Mutating a minibinder against a bacterial DUF1858 domain-containing protein

The starting design was an 84-residue helical minibinder that sat with its second and third helices against a bacterial DUF1858 domain-containing protein. All structures and binding outcomes here were computed, and none has been measured.

Target sequence: MIQIITANKQETTPVPNNEYNITKDTHIGGLLKEYPYLKDFLISLSPKFEKLNSPFFKTMAGVATLEMISARGGFQVLDLIDKIVEEINRKQG

Starting binder: SEELSEEEIKKYEKKFKEMEKKHPKMAKAIRKVVKRIRELYKKSKKKRKIAEEMLNEMVDFFEDFFDKEMLKALVAAIKRELQQ

Computed backbone of the complex, before any changes:
């Protein structure tokens, strides 16, 4: 009975990122286009994210993933996604 | 110490081109960064500082994804292009 529940692969999804489809492979440029307020939010989490304003990051935004961005900021990618989802929920709720 | 021989640079350039075939969007973005660095490098002494900062940001950004020899080869190839 309990094992039937655990056999459902959908129950192992660790975060509600299905709601926004935000994953480790999400590109930062697309994310910031959809949720512009996230740039200042990310900078508030770490001064390392101030470089999102740099010419380098403007060029890389279309290919830089959250996995790559989290590594630069010193975050585990799933932890960064959780914080992003929480902020979107706060702003939209 | 950090300088690579001409033969080593060519070896790492081949490695970089193999990576470009696997990740064409990333290669395109890197080439755009290099083009911008080259443009800034040619304009003025002040713009060269910005170009050097962009190069350092690229190295820092890719530190987690390229090994140190690939990063050195990338930097050496870019610096050689800038001197042409």
């Amino acid at each position: 009975m309990i094992q039937i529940i655990t056999a459902n692969k959908q129950e192992t999804t660790p975060v509600p990122n299905n709601e926004y489809n935000i994953t480790k492979d999400t590109h930062i440029g697309g994310l910031l286009k959809e949720y512009p307020y996230l740039k200042d939010f990310l900078i508030s989490l770490s001064p390392k994210f101030e470089k999102l304003n740099s010419p380098f990051f403007k060029t890389m935004a279309g290919v830089a993933t959250l996995e790559m961005i989290s590594a630069r900021g010193g975050f585990q990618v799933l932890d960064l996604i959780d914080k992003i989802v929480e902020e979107i929920n706060r702003k939209q709720g | 110490s950090e300088e690579l021989s001409e033969e080593e640079i060519k070896k790492y350039e081949k490695k970089f081109k193999e990576m470009e075939k696997k990740h064409p969007k990333m290669a395109k973005a890197i080439r755009k960064v290099v083009k911008r660095i080259r443009e800034l490098y040619k304009k003025s002494k002040k713009k060269r500082k910005i170009a050097e900062e962009m190069l350092n940001e690229m190295v820092d950004f890719f530190e987690d994804f390229f090994d140190k020899e690939m990063l050195k080869a990338l930097v050496a190839a870019i610096k050689r292009e800038l001197q042409q």

On binder helix 2, K25, M26, A29, K32 and V33 covered a mostly nonpolar patch made of target F56, T59, M60, V63 and M68. On helix 3, M54, E57, M58 and F61 gathered around target F56, with E57 also hydrogen bonding to target S54. Binder F62 lay against target M60, and binder F65 against target M68. Each round mutated the running best, beginning with this design.

In round 1, the F61Y/F62Y variant was set against the starting design, and its predicted binding was far inferior. Binder F61 had touched target F56, F57, M68 and R72, next to the contact between binder F62 and target M60. The variant could not be placed reliably on the target. Tyrosine adds a hydroxyl that is costly to bury without a partner, which may have been the trouble at either position.

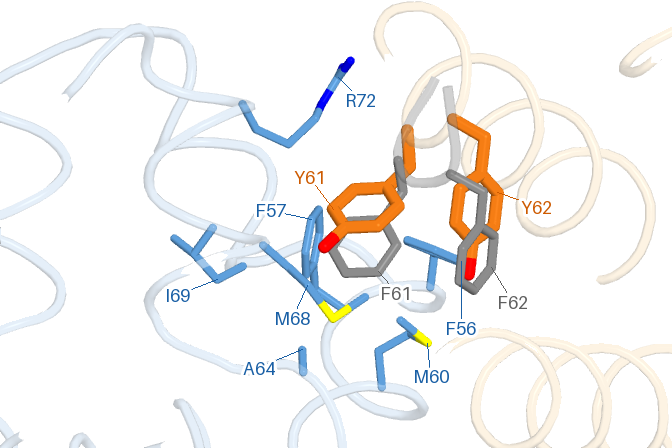
F61Y/F62Y, with old side chains in gray, new ones in orange, and target residues including F56, M60, M68 and R72 in blue. Here and below, any dashes link polar atoms that lie close in one sampled model; the discussion ignores those that don't recur across predictions.

Round 2's pair, M54W/F62W, was predicted to underperform the running best by a wide margin. Binder M54 had rested on target P55 and F56, and binder F62 on target M60. No dependable binding arrangement emerged with the tryptophans, perhaps because one or both were too bulky.

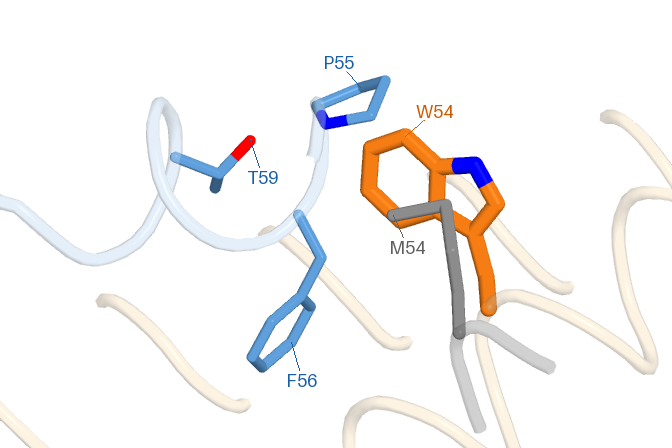
M54W beside target P55, F56 and T59.

With K32R/V33E/M54K/F61K in round 3, the modelled binder appeared to bind much less tightly. Binder K32 had touched target T59, while the other three residues had all met target F56. The new complex was too uncertain to read contacts from, but putting three charges around a hydrophobic ring was a likely liability.

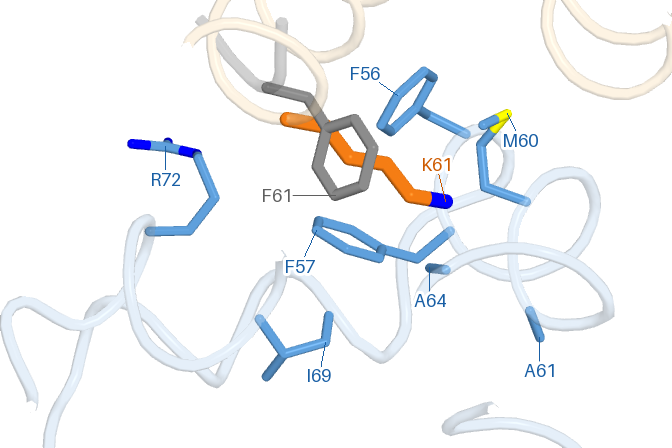
F61K laid onto the earlier design's pose, near target F56, F57, M60 and R72.

Round 4 compared K28R/A29V/R31N/D60E with the running best, and its computed binding was superior. On helix 2, A29 had touched target M60 and V63, and the larger valine also reached A64 and M68. Binder R28 leaned on target V63, where the lysine had made no lasting contact, and position 31 stayed out of the interface. On helix 3, D60 had only grazed target R72, whereas glutamate, one carbon longer, formed salt bridges with target K51 and R72.

Elsewhere, binder K25 gained a salt bridge to target D25, and binder K32 and R36 picked up target V63 and T59 respectively, while binder V33 lost target T59 and M60. Fuller packing and better charge pairing both plausibly helped, though their shares could not be separated. All four mutations were carried forward.

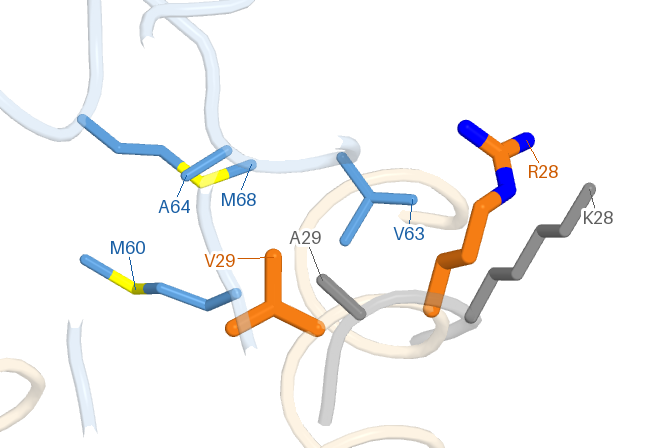
A29V and K28R near target M60, V63, A64 and M68, with the old binder laid onto the new pose.

Round 5's single mutation, M54V, underperformed the new running best in the prediction. The methionine had spanned target P55, F56 and T59, but valine reached only the first two. Binder F61 also lost target F57, although binder E57 gained a hydrogen bond to the backbone of target F56. Valine's shorter reach and lower helix propensity could both have contributed.

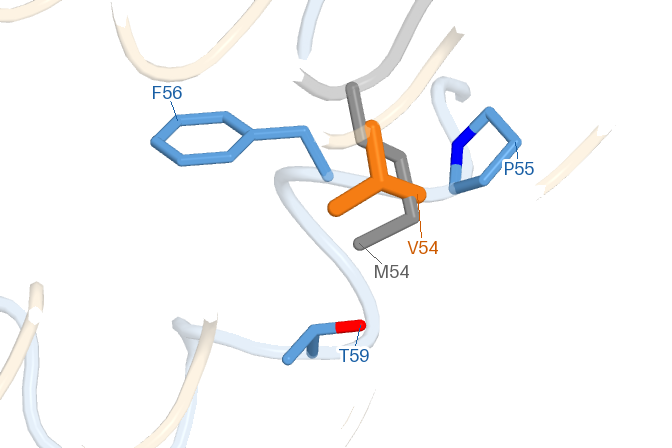
M54V with target P55, F56 and T59.

With M54L/F61I in round 6, the binder was predicted to bind far less tightly. The original helix 3 pair had flanked target F56, with binder F61 also reaching target F57, M60, M68 and R72. The variant had no trustworthy placement. Both replacements were hydrophobic, which suggested that shape mattered as well as greasiness.

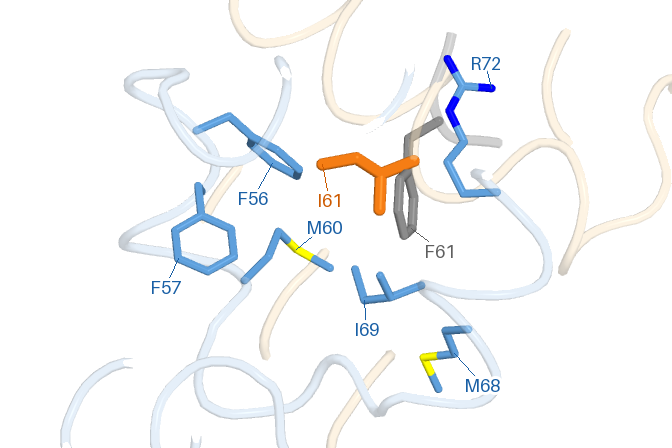
F61I among target F56, F57, M60, M68, I69 and R72.

In round 7, V29A/M54P/M58L/E60L was weighed against the running best, and its predicted binding was greatly inferior. The mutations shortened the valine lying on target M60, V63, A64 and M68, replaced two methionines on target F56, and removed the acid paired with target K51 and R72. Proline may also have disrupted helix 3. With no reliable complex to inspect, the blame could not be divided.

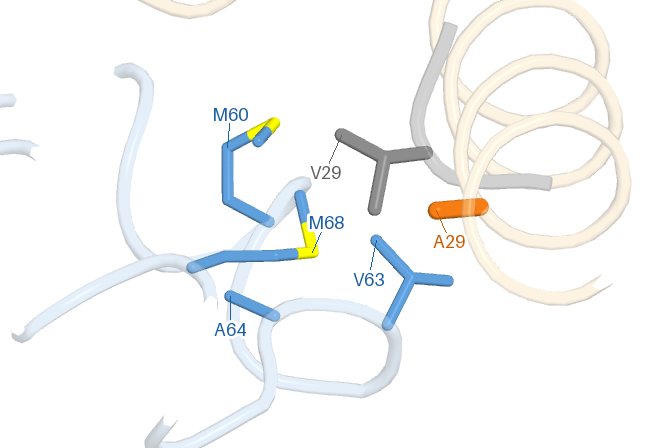
V29A facing target M60, V63, A64 and M68.

The round 8 set, K32D/V33L/E60D/F61Y, was computed to fall far short of the running best. Binder K32 had lain along target T59 and V63, binder V33 and F61 had shared target F56, and binder E60 had held two salt bridges. The new contacts could not be established. The shorter acid at 60 and the hydroxyl at 61 were among several suspects.

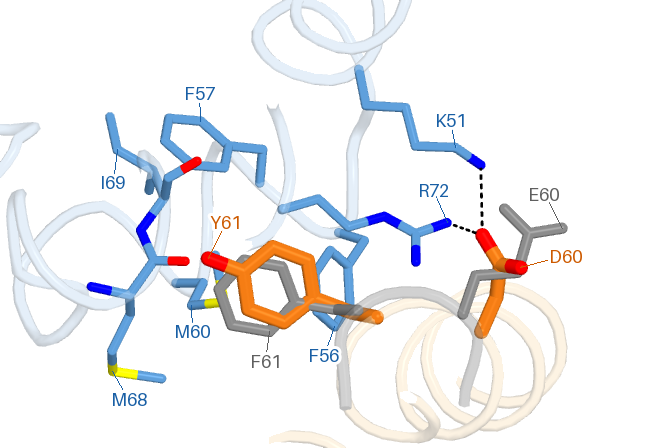
F61Y and E60D with target residues including K51, F56, M68 and R72.

With K32V in round 9, the modelled binder appeared to bind more tightly. This helix 2 position touched target T59 and V63 both before and after, so the contacts alone did not explain the gain. A compact, uncharged side chain may have suited those methyl-bearing neighbours better than a flexible lysine. K32V was kept.

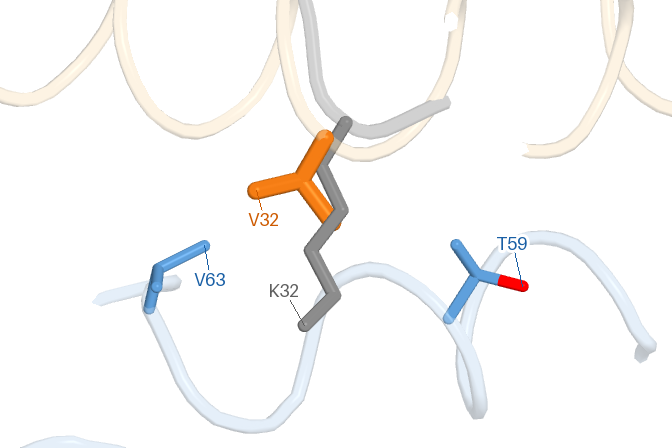
K32V next to target T59 and V63.

Round 10 set I9L/K49R against the running best, and the predicted binding was indistinguishable. Neither position 9 in helix 1 nor position 49 in helix 3 engaged the target consistently, before or after these conservative swaps. They were not kept.

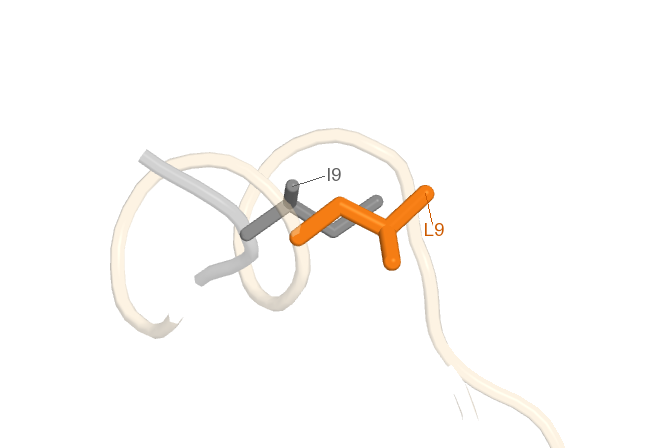
I9L, with no target residue close enough to draw.

Round 11's mutation, E3F, roughly matched the running best in computed binding. Neither the acid nor the aromatic ring made lasting target contact from this loop position, which probably explained the indifference. The binder retained E3.

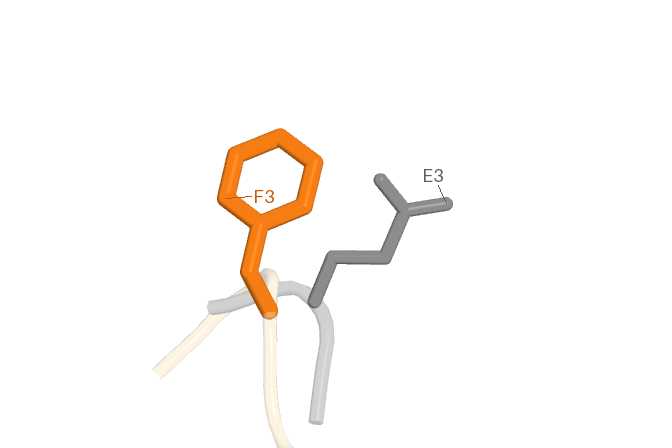
E3F, with the old binder laid onto the new pose and no target residue near enough to show.

With F61Q in round 12, the binder was expected to bind less tightly. The phenylalanine had contacted target F56, M60, M68 and R72. Glutamine kept F56 and R72 and hydrogen bonded to the backbone of M68, but gave up packing against both methionines. The polar bond apparently did not repay the lost hydrophobic coverage.

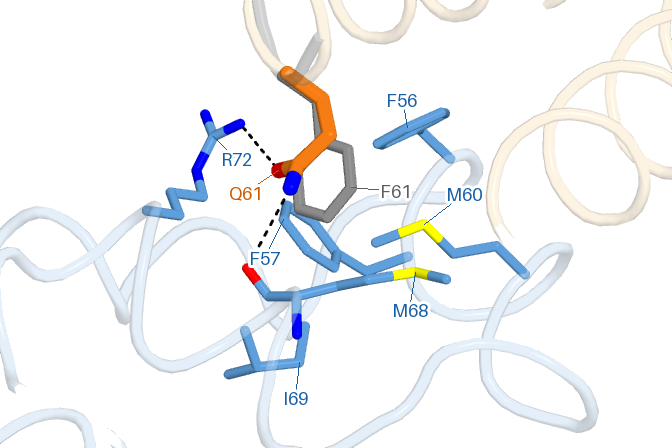
F61Q amid target residues including F56, M60, M68 and R72.

In round 13, V33A/F66I was compared with the running best, and its modelled binding was inferior. Alanine at 33 still touched target F56, as valine had, and loop position 66 had no stable target contact either way. However, binder M26 lost target M68. The smaller side chains might have changed how the binder supported helix 2, but neither was tested alone.

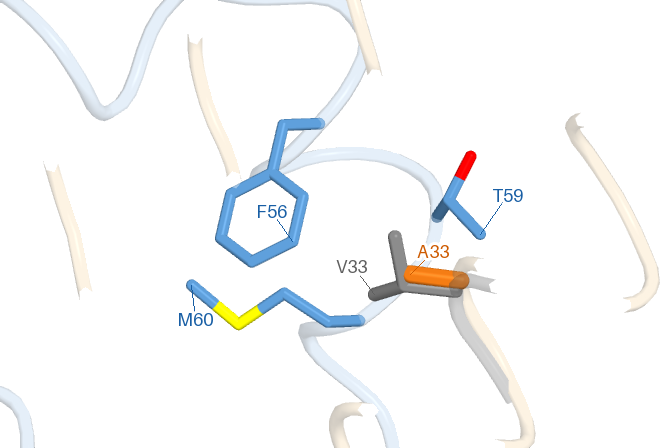
V33A near target F56, T59 and M60.

Round 14's pair, M26I/D67P, was predicted to outperform the running best. The contacts offered little explanation, since M26 in helix 2 had rested on target M68 and isoleucine merely brushed it, while loop position 67 stayed off the target. Proline may have stiffened the loop, or isoleucine may have fitted the binder's own core better. Both were carried forward.

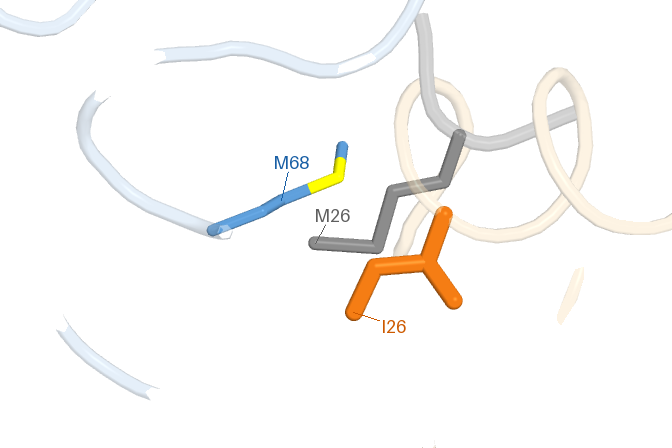
M26I beside target M68.

With M54Y/M58Y in round 15, the modelled binder appeared to bind far less tightly. Both tyrosines still met target F56. Binder Y54 kept target P55 and hydrogen bonded to its backbone, but lacked the methionine's contact with target T59. Binder I50 lost target P55, while binder D64 gained a salt bridge to target R72. Two rigid rings probably fitted here less well than flexible methionines, despite the added polar bonds.

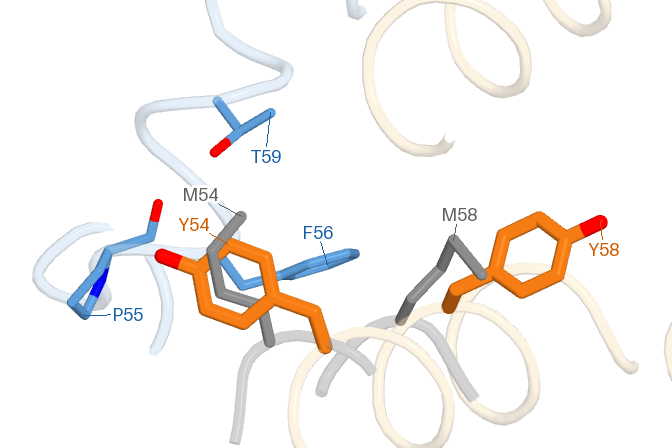
M54Y/M58Y around target P55, F56 and T59.

Round 16 put R28I/M58F/E63W/F65L against the running best, and its computed binding was inferior. Binder positions 28 and 58 kept their respective partners, target V63 and F56. Tryptophan at 63 gave up a salt bridge to target R72 and found no replacement, and position 65 went from resting on target A71 to skimming R72. Binder E60 also lost a backbone hydrogen bond with target R72, and binder F61 lost target I69. A looser hold at this end of helix 3 was a reasonable reading.

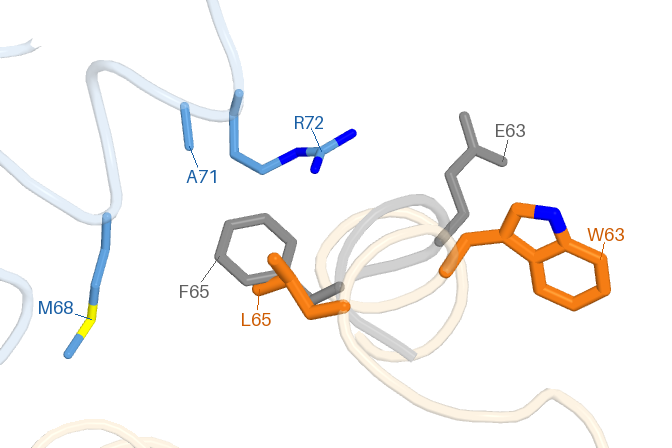
F65L and E63W near target M68, A71 and R72.

Round 17's mutation, V29M, was predicted to underperform the running best badly. Methionine touched the same target residues as valine: M60, V63, A64 and M68. Around it, binder V33, F61 and F65 gained target M60, F57 and M68 respectively, and binder K25 no longer sat near the like charge of target K24. Binder V32 lost target T59, and binder F61 lost target I69. These mixed changes did not clearly explain so large a drop, though the longer side chain may have shifted how the helices sat.

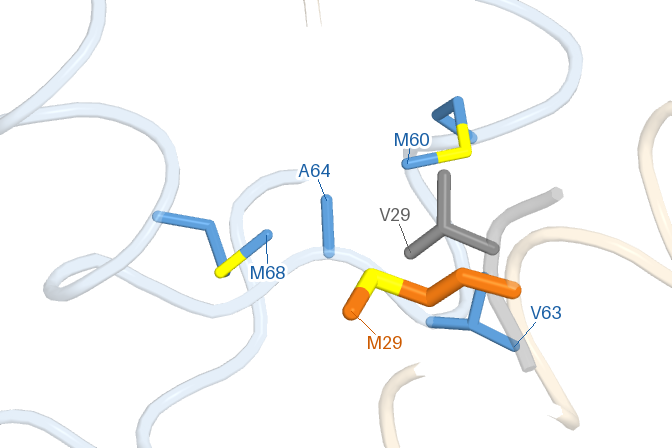
V29M against target M60, V63, A64 and M68.

The best design overall came from round 14. It carried M26I/K28R/A29V/R31N/K32V/D60E/D67P and was predicted to bind far better than the start, through a confidently modelled interface.

Final binder: SEELSEEEIKKYEKKFKEMEKKHPKIARVINVVVKRIRELYKKSKKKRKIAEEMLNEMVEFFEDFFPKEMLKALVAAIKRELQQ

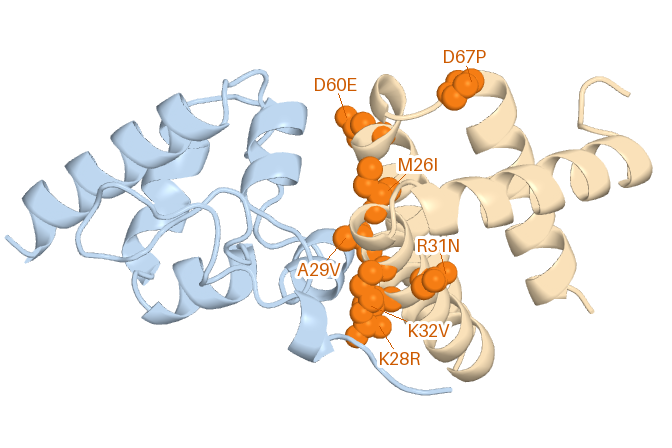
The whole final complex, with the target in pale blue, the binder in pale orange, and side chains that differ from the start as orange spheres.

For this target, the predictions favored a closely fitted hydrophobic centre with charge pairing at its edge. On binder helix 3, that meant phenylalanine at 61 and flexible methionines at 54 and 58 around target F56, with single mutations supporting the choices at 54 and 61. On helix 2, it meant compact valines at 29 and 32 over the patch around target V63, with valine retained at 33. At the edge, the favored design placed binder E57 by target S54, binder E60 and E63 by target R72, and binder K25 by target D25, although none of these was tested alone.

The predictions argued against glutamine at 61, valine at 54 and methionine at 29, and against combinations that brought charges or bulkier rings into the centre or proline into helix 3. They favored preserving the nonpolar fit around target F56, M60 and V63 over trading it for an extra hydrogen bond.